Side-chain recognition in a minibinder for a sigma-70 factor

The target is the RNA polymerase sigma-70 factor from Thermogutta.

Target sequence: MPHDEYANLLERFRDGDPTALAELYDRFAGRLYRVAFRMLGEHALAEDAVQEVFLGVLKVRYRLGTVEDLSAYLFCCLRRAVARLQAVRHRDQQAECDRFHNSATCTPEGQHGETIWSETVLQAIHRLPSEQQEVVLLKIDGELTFAEIATVLGISPNTAASRYRYALQKLRQYLCSQGEERNHGLAGQSES

Starting binder sequence: MSEFEKLSEEEKIEFIAALAVLFIKKGEFISKMAEKTGNKEEQSEILEKNIEKFMELIREIFSQ

Computed backbone of the complex, before any changes:
């Protein structure tokens, strides 16, 4: 991220320039959305999470003049919004279990559209420990540096890099294993 | 929003304008995503909900 564009954009935003807000949205909304969608699994919830981030930013606009790491700040806000929405959905799903309505799962279009992740890779990511999953999502879908991820997660940059490297090793093992299972085909599954 | 109530009328107008930009950008983002699904009725409902949330916030701001 160029230093001159970052400083200029924040200054214009603080000064109430509505085009700066539009630029902030254009720059970050896609990245925020992709991470939120991977965590929430629903387009509408991911959109709500992104909106909550920007509403929060607008409310504290005049305090943002000293923010050195805007990306980390926005993704911290996103994590809080996602956690809140997950808690609300979990409570609603408990209420709806009596009616067997759990329909949060069937929107794969965003995953296939312009994402770099195939369904096979996404399934492998879901098998990772949650801490490794989060680092992978922030790094790839969020396009954050390890320094930014460290700030978002409250860990050291070396820890963020180590989690990412270990996660990639596990993903490689899972994908090689799936390749073997595919070579043995559905007969290898045998449906036992 | 007690801090909003302390703003001057010009500052209130600026805040509302920024809020409108945000909801316009959300509407544009929703439309872009819906083109990939092809579900125009779901898209229309989501856009109407987005407008209703904007108007609700405006009403809250001016009722204070």
């Amino acid at each position: 991220m160029p230093h001159d564009e970052y400083a200029n954009l924040l200054e214009r935003f603080r000064d109430g320039d509505p085009t700066a807000l539009a630029e902030l949205y254009d720059r970050f909304a896609g990245r925020l959305y992709r991470v939120a969608f991977r965590m929430l699994g629903e387009h509408a919830l991911a959109e709500d999470a992104v909106q909550e981030v920007f509403l929060g930013v607008l409310k504290v606009r005049y305090r943002l003049g000293t923010v050195e790491d805007l990306s980390a700040y926005l993704f911290c806000c996103l994590r809080r919004a996602v956690a809140r929405l997950q808690a609300v959905r979990h409570r609603d799903q408990q209420a709806e279990c009596d009616r067997f309505h759990n329909s949060a799962t069937c929107t794969p279009e965003g995953q296939h559209g312009e994402t770099i992740w195939s369904e096979t890779v996404l399934q492998a990511i879901h098998r990772l420990p949650s801490e490794q999953q989060e680092v992978v999502l922030l790094k790839i879908d969020g396009e954050l540096t390890f320094a930014e991820i460290a700030t978002v997660l409250g860990i050291s940059p070396n820890t963020a890099a180590s989690r990412y490297r270990y996660a990639l090793q596990k993903l490689r093992q899972y994908l090689c294993s799936q390749g073997e299972e595919r070579n043995h085909g559905l007969a290898g599954q045998s449906e036992s | 929003m007690s801090e909003f109530e302390k703003l001057s009328e010009e500052e209130k107008i600026e805040f509302i304008a920024a809020l409108a930009v945000l909801f316009i950008k959300k509407g544009e983002f929703i439309s872009k995503m819906a083109e990939k699904t092809g579900n125009k009725e779901e898209q229309s409902e989501i856009l109407e909900k987005n407008i209703e949330k904007f108007m609700e916030l405006i009403r809250e701001i001016f009722s204070q």

All structures and binding effects described here are computed, not measured.

The first step combines p.Ala18Phe and p.Phe29His in the binder's first helix, where Ala18 touches target Leu58 and Phe29 lies against target Gly30 and Tyr33. Predicted binding is greatly improved, and both mutations enter the baseline. Phe18 spreads across target Phe13, Gly16 through Pro18, Leu21, Leu58 and Arg61, while His29 stays on Tyr33 and hydrogen-bonds to target Glu47. Added nonpolar burial and the new bond may both help.

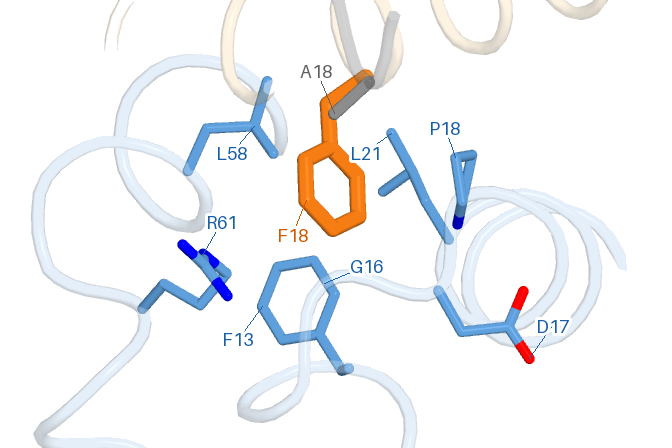
The p.Ala18Phe site with target Phe13, Pro18, Leu21, Leu58 and Arg61, showing the old side chain in gray, the new in orange and target residues in blue. These views use one predicted model apiece and draw its polar contacts as dashes; a bond that most other predictions lack is treated as absent in the text.

Next come p.Lys26Ile and, in the second helix, p.Gln43His and p.Asn50His. Binder Lys26 touches target Glu47, pairs with Asp48 and, like binder Asn50, hydrogen-bonds to Gln51; binder Gln43 has no steady partner. The modelled interaction gets stronger, and all three are kept. Ile26 rests on target Tyr25 and Gln51, His50 preserves the hydrogen bond, and binder His43 meets the target's own His43. Extra packing plausibly outweighs the lost salt bridge.

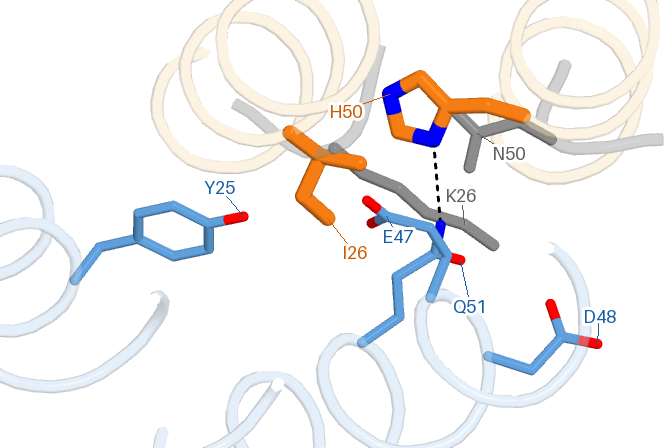
The p.Lys26Ile and p.Asn50His sites with target Tyr25, Glu47, Asp48 and Gln51.

The pair p.Phe15Ile and p.Lys25Asn alters the first helix. Phe15 contacts target Leu58 and Lys59, while Lys25 runs along target Ala22 and Tyr25 and forms a salt bridge with Asp26. Predicted binding is sharply reduced, so the baseline stands. Ile15 reaches only Leu58, and Asn25 only Tyr25. Losing the charge pair is a likely cost, though either mutation could contribute.

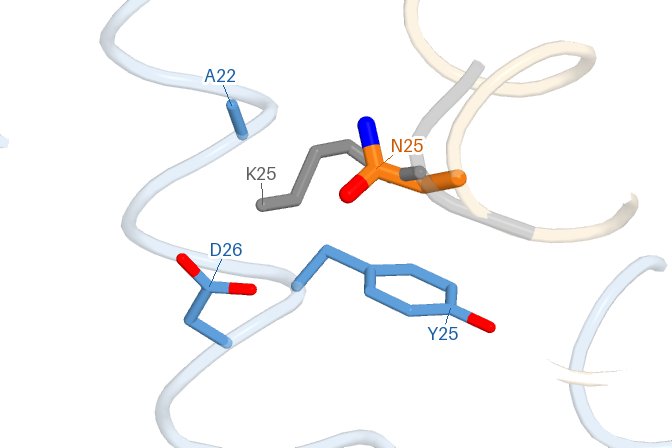
The p.Lys25Asn site with target Ala22, Tyr25 and Asp26.

Another step joins p.Leu19Met, p.Glu42Lys and p.His43Leu. Binder Leu19 touches target Leu58, and binder Glu42 and His43 both lean on target His43. The set is computed to be highly unfavorable and is dropped. Met19 adds target Leu55, and Lys42 finds target Ala44 and a salt bridge with Glu109, but Leu43 has no stable contact. Binder Ile46 also leaves target His43, suggesting that the new contacts cannot replace this cluster.

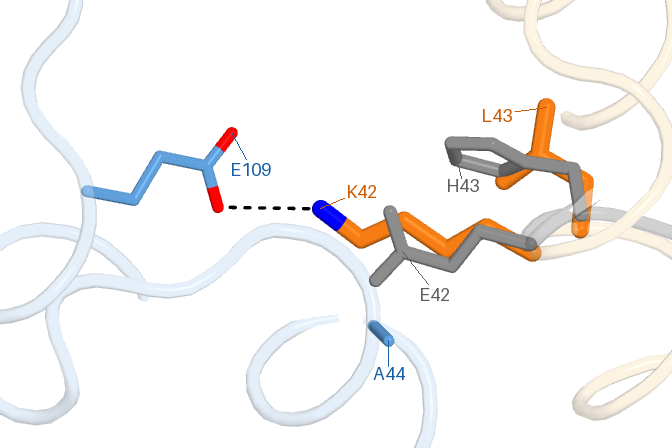
The p.Glu42Lys and p.His43Leu sites with target Ala44 and Glu109, the old binder overlaid on the new pose.

With p.Leu19Phe, the same leucine beside target Leu58 is changed alone. The modelled interaction gets weaker, and leucine stays. Phe19 reaches target Leu55 as well as Leu58, while binder Glu42 loses target His43. The bulkier ring may shift how the helices sit, but the contacts give no clear explanation.

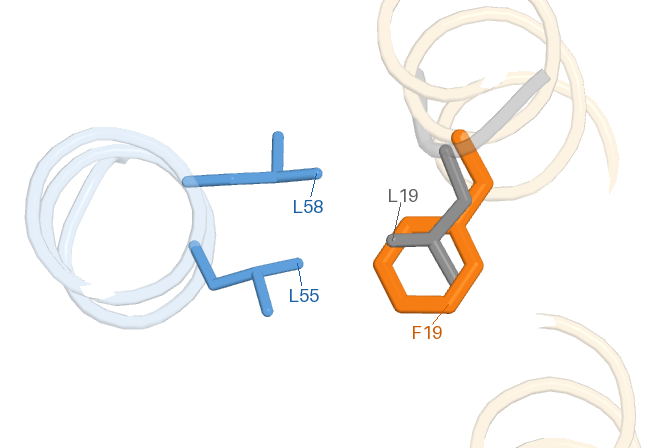
The p.Leu19Phe site with target Leu55 and Leu58.

The following step introduces p.Phe18Gln, p.Lys53Met and p.Leu57Ile. Phe18 covers the target patch around Pro18 and Leu21; in the second helix, Lys53 bonds with target Asp48 and Gln51, and Leu57 touches target Leu55. Predicted binding falls steeply, and none is retained. Gln18 gives up Phe13, Asp17 and Pro18, while Met53 and Ile57 both lie on Leu55. Less coverage at position 18 and the lost polar bonds at 53 are possible causes that cannot be separated here.

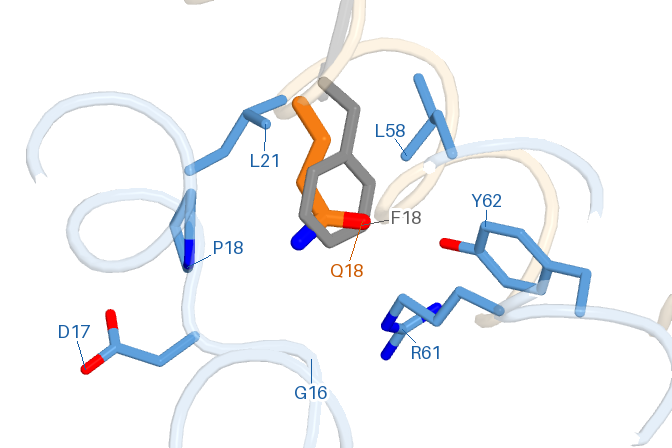
The p.Phe18Gln site with target Gly16, Pro18, Leu21, Leu58 and Arg61.

The mutation p.Phe23Tyr adds a hydroxyl to a first-helix ring with no steady target contact. It is computed to be favorable and joins the baseline. Tyr23 packs against target Gln51 and hydrogen-bonds to it, and binder His50 settles against target Glu47 and Gln51. Giving the Gln51 amide this partner seems to outweigh the loss of binder Lys53's salt bridge with target Asp48.

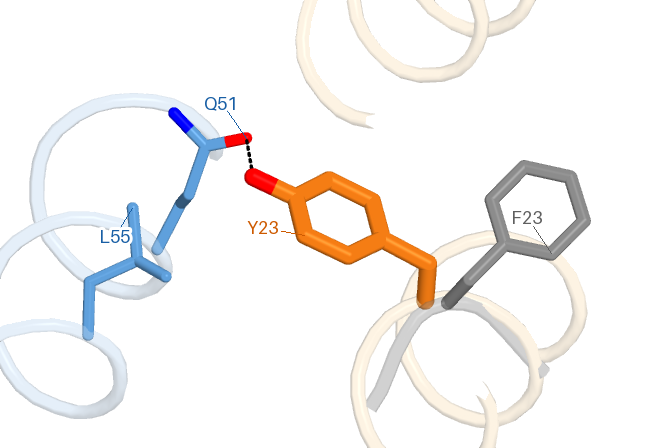
The p.Phe23Tyr site with target Gln51 and Leu55.

Then p.Phe15Gln, p.Ile30Arg and p.Lys49Leu are tested together. Phe15 sits on target Leu58, Ile30 on target Glu47, and second-helix Lys49 pairs with target Asp48. The modelled interaction becomes much weaker, leaving the baseline as it was. Gln15 trades packing for a hydrogen bond to the Leu58 backbone, Leu49 disengages, and Arg30 bonds with target Glu47, Asp48 and Gln51. Meanwhile binder His29 loses its bond to Glu47 and binder Met33 leaves target Tyr33, so the new polar links may come at the expense of better ones and of packing.

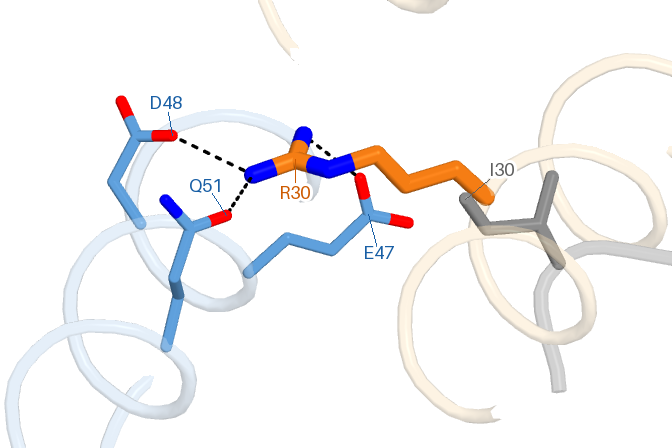
The p.Ile30Arg site with target Glu47, Asp48 and Gln51.

In p.Lys25Tyr, a ring replaces the lysine that touches target Ala22 and Tyr25 and pairs with Asp26. Predicted binding is greatly reduced, and lysine remains. The binder's tyrosine touches all of these residues but cannot form the salt bridge. Together with the asparagine variant, this points to a need for positive charge here.

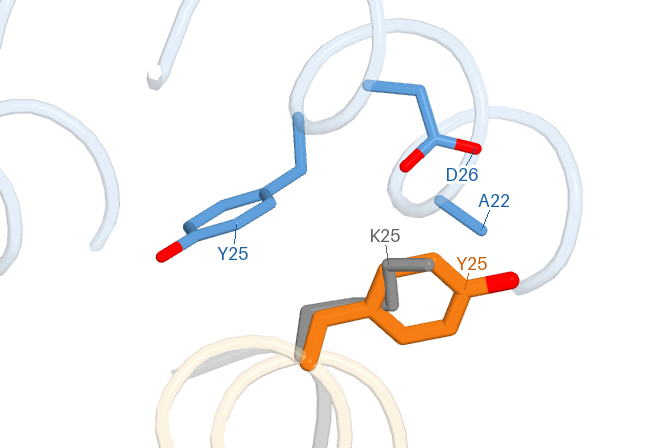
The p.Lys25Tyr site with target Ala22, Tyr25 and Asp26.

The step p.Phe15Met revisits the ring resting on target Leu58. Predicted binding is improved, and methionine is carried forward. Met15 keeps that contact while binder Leu19 loses it, and near the binder's N-terminus, the Glu3 backbone and the Phe4 ring engage target Lys59. A flexible, unbranched, nonpolar chain may let this end settle better, which would also fit the poor results of the sets containing isoleucine or glutamine here.

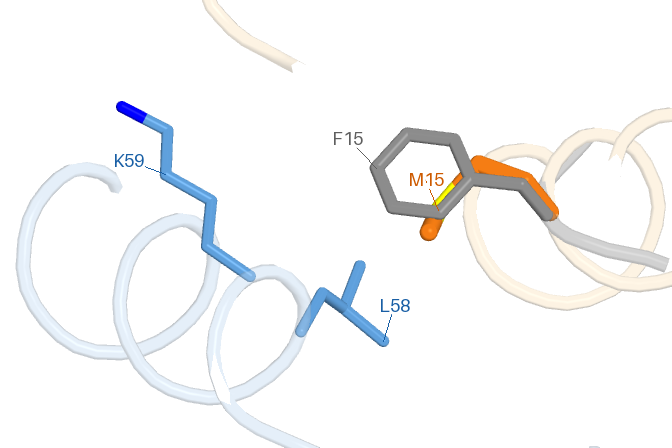
The p.Phe15Met site with target Leu58 and Lys59.

Next, p.Glu3Gln and p.Phe4Met change the loop residues holding target Lys59, and p.Lys25Arg changes the partner of target Asp26. Predicted binding is essentially unchanged, and the baseline is kept. Gln3 and Met4 let go of the target, while Arg25 preserves the salt bridge. Arginine thus appears acceptable and the loop contacts dispensable, although opposing effects could cancel.

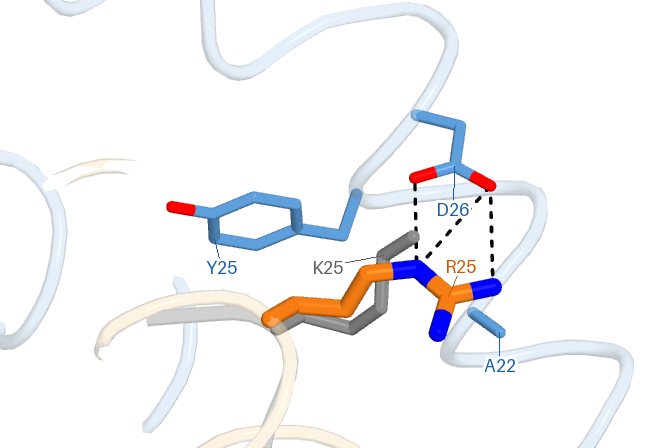
The p.Lys25Arg site with target Ala22, Tyr25 and Asp26.

Late in the first helix, p.Lys36Phe replaces a lysine that touches Glu114 in a target loop. The modelled interaction stays about as strong, and the mutation is not adopted. Phe36 lies against target Gly113 and Glu114, a loop that is perhaps too mobile to reward extra packing.

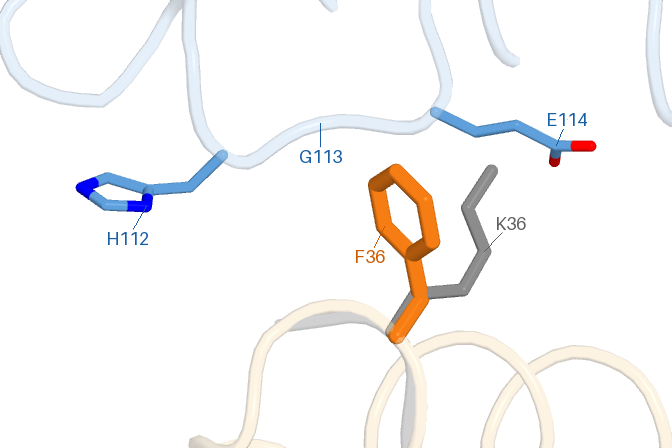
The p.Lys36Phe site with target His112, Gly113 and Glu114.

Three first-helix mutations follow: p.Glu11Leu, p.Val21Ile and p.Tyr23Lys. Glu11 grazes target Tyr62, Val21 touches target Pro18 and Ala22, and Tyr23 bonds to target Gln51. The combination is computed to be unfavorable and is set aside. Leu11 remains peripheral, Ile21 loses Pro18, and Lys23 finds no lasting partner. Losing the tyrosine is a likely cause, given its earlier benefit, but it is not isolated.

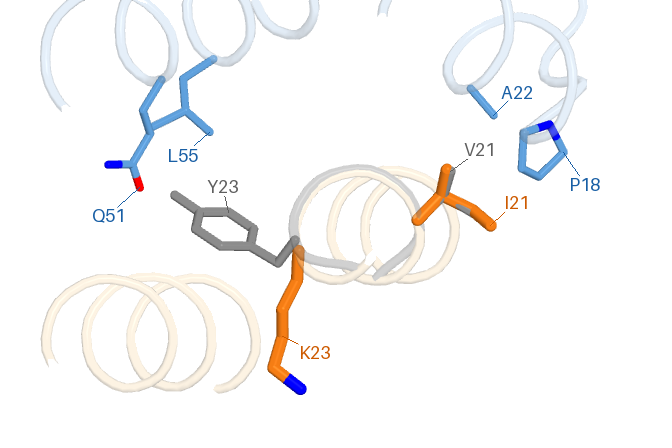
The p.Val21Ile and p.Tyr23Lys sites with target Pro18, Ala22, Gln51 and Leu55.

The mutation p.Phe18Asn puts a small amide in place of the ring spanning target Phe13, Pro18, Leu21, Leu58 and Arg61. Predicted binding hardly changes, and phenylalanine stays. Asn18 retains Pro18, Leu21 and Leu58 and hydrogen-bonds to the backbone of target Gly16, which may offset the lost packing. A ring is therefore not essential, and the earlier drop with glutamine cannot simply be blamed on polarity.

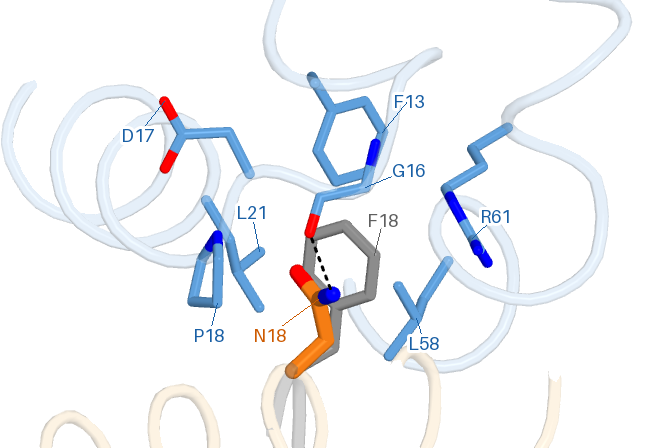
The p.Phe18Asn site with target Phe13, Gly16, Pro18, Leu21, Leu58 and Arg61.

With p.Ile26Val, the side chain touching target Tyr25 and Gln51 is shortened by one carbon. The modelled interaction weakens, so isoleucine is retained. Val26 keeps the same partners, but binder Tyr23 loses Gln51 and binder His50 loses target Glu47. Isoleucine's extra bulk probably supports these neighboring contacts.

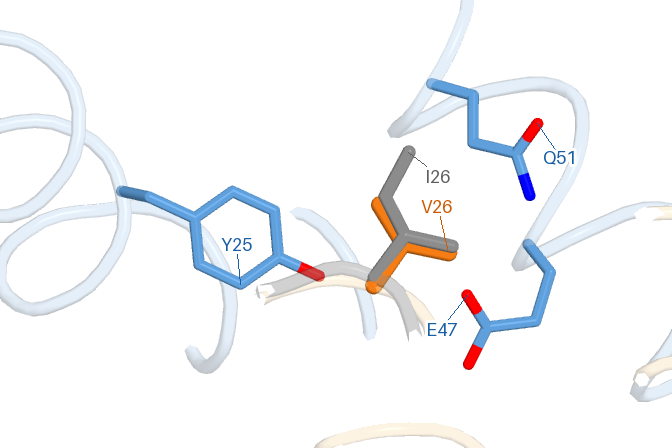
The p.Ile26Val site with target Tyr25, Glu47 and Gln51.

The best design is the baseline reached with p.Phe15Met, which also carries p.Ala18Phe, p.Phe23Tyr, p.Lys26Ile, p.Phe29His, p.Gln43His and p.Asn50His. Its interface is confidently modelled, and its predicted binding is far stronger than that of the start.

Final binder sequence: MSEFEKLSEEEKIEMIAFLAVLYIKIGEHISKMAEKTGNKEEHSEILEKHIEKFMELIREIFSQ

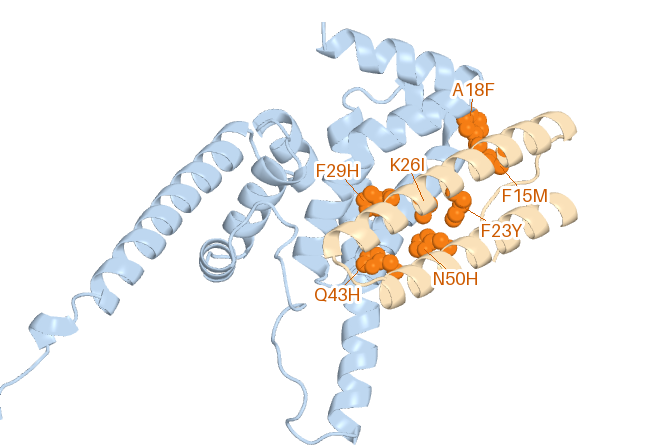
The final complex, with the target in pale blue, the binder in pale orange and side chains that differ from the start as orange spheres.

For this target, the predictions favor a first helix that covers nonpolar surface and meets specific polar groups beside it. Binder Met15 suits target Leu58, Phe18 or Asn18 suits the patch around target Pro18 and Leu21, and Leu22 lies on target Tyr25, Phe54 and Leu55. Position 25 needs lysine, or apparently arginine, opposite target Asp26, and target Gln51 is best met by Tyr23 with Ile26 alongside. Binder His29 and His50 at target Glu47, and binder His43 at target His43, belong to favorable combinations but are not tested singly. The predictions argue against a neutral residue at binder position 25, phenylalanine at 19, valine at 26, and giving up established contacts for new salt bridges.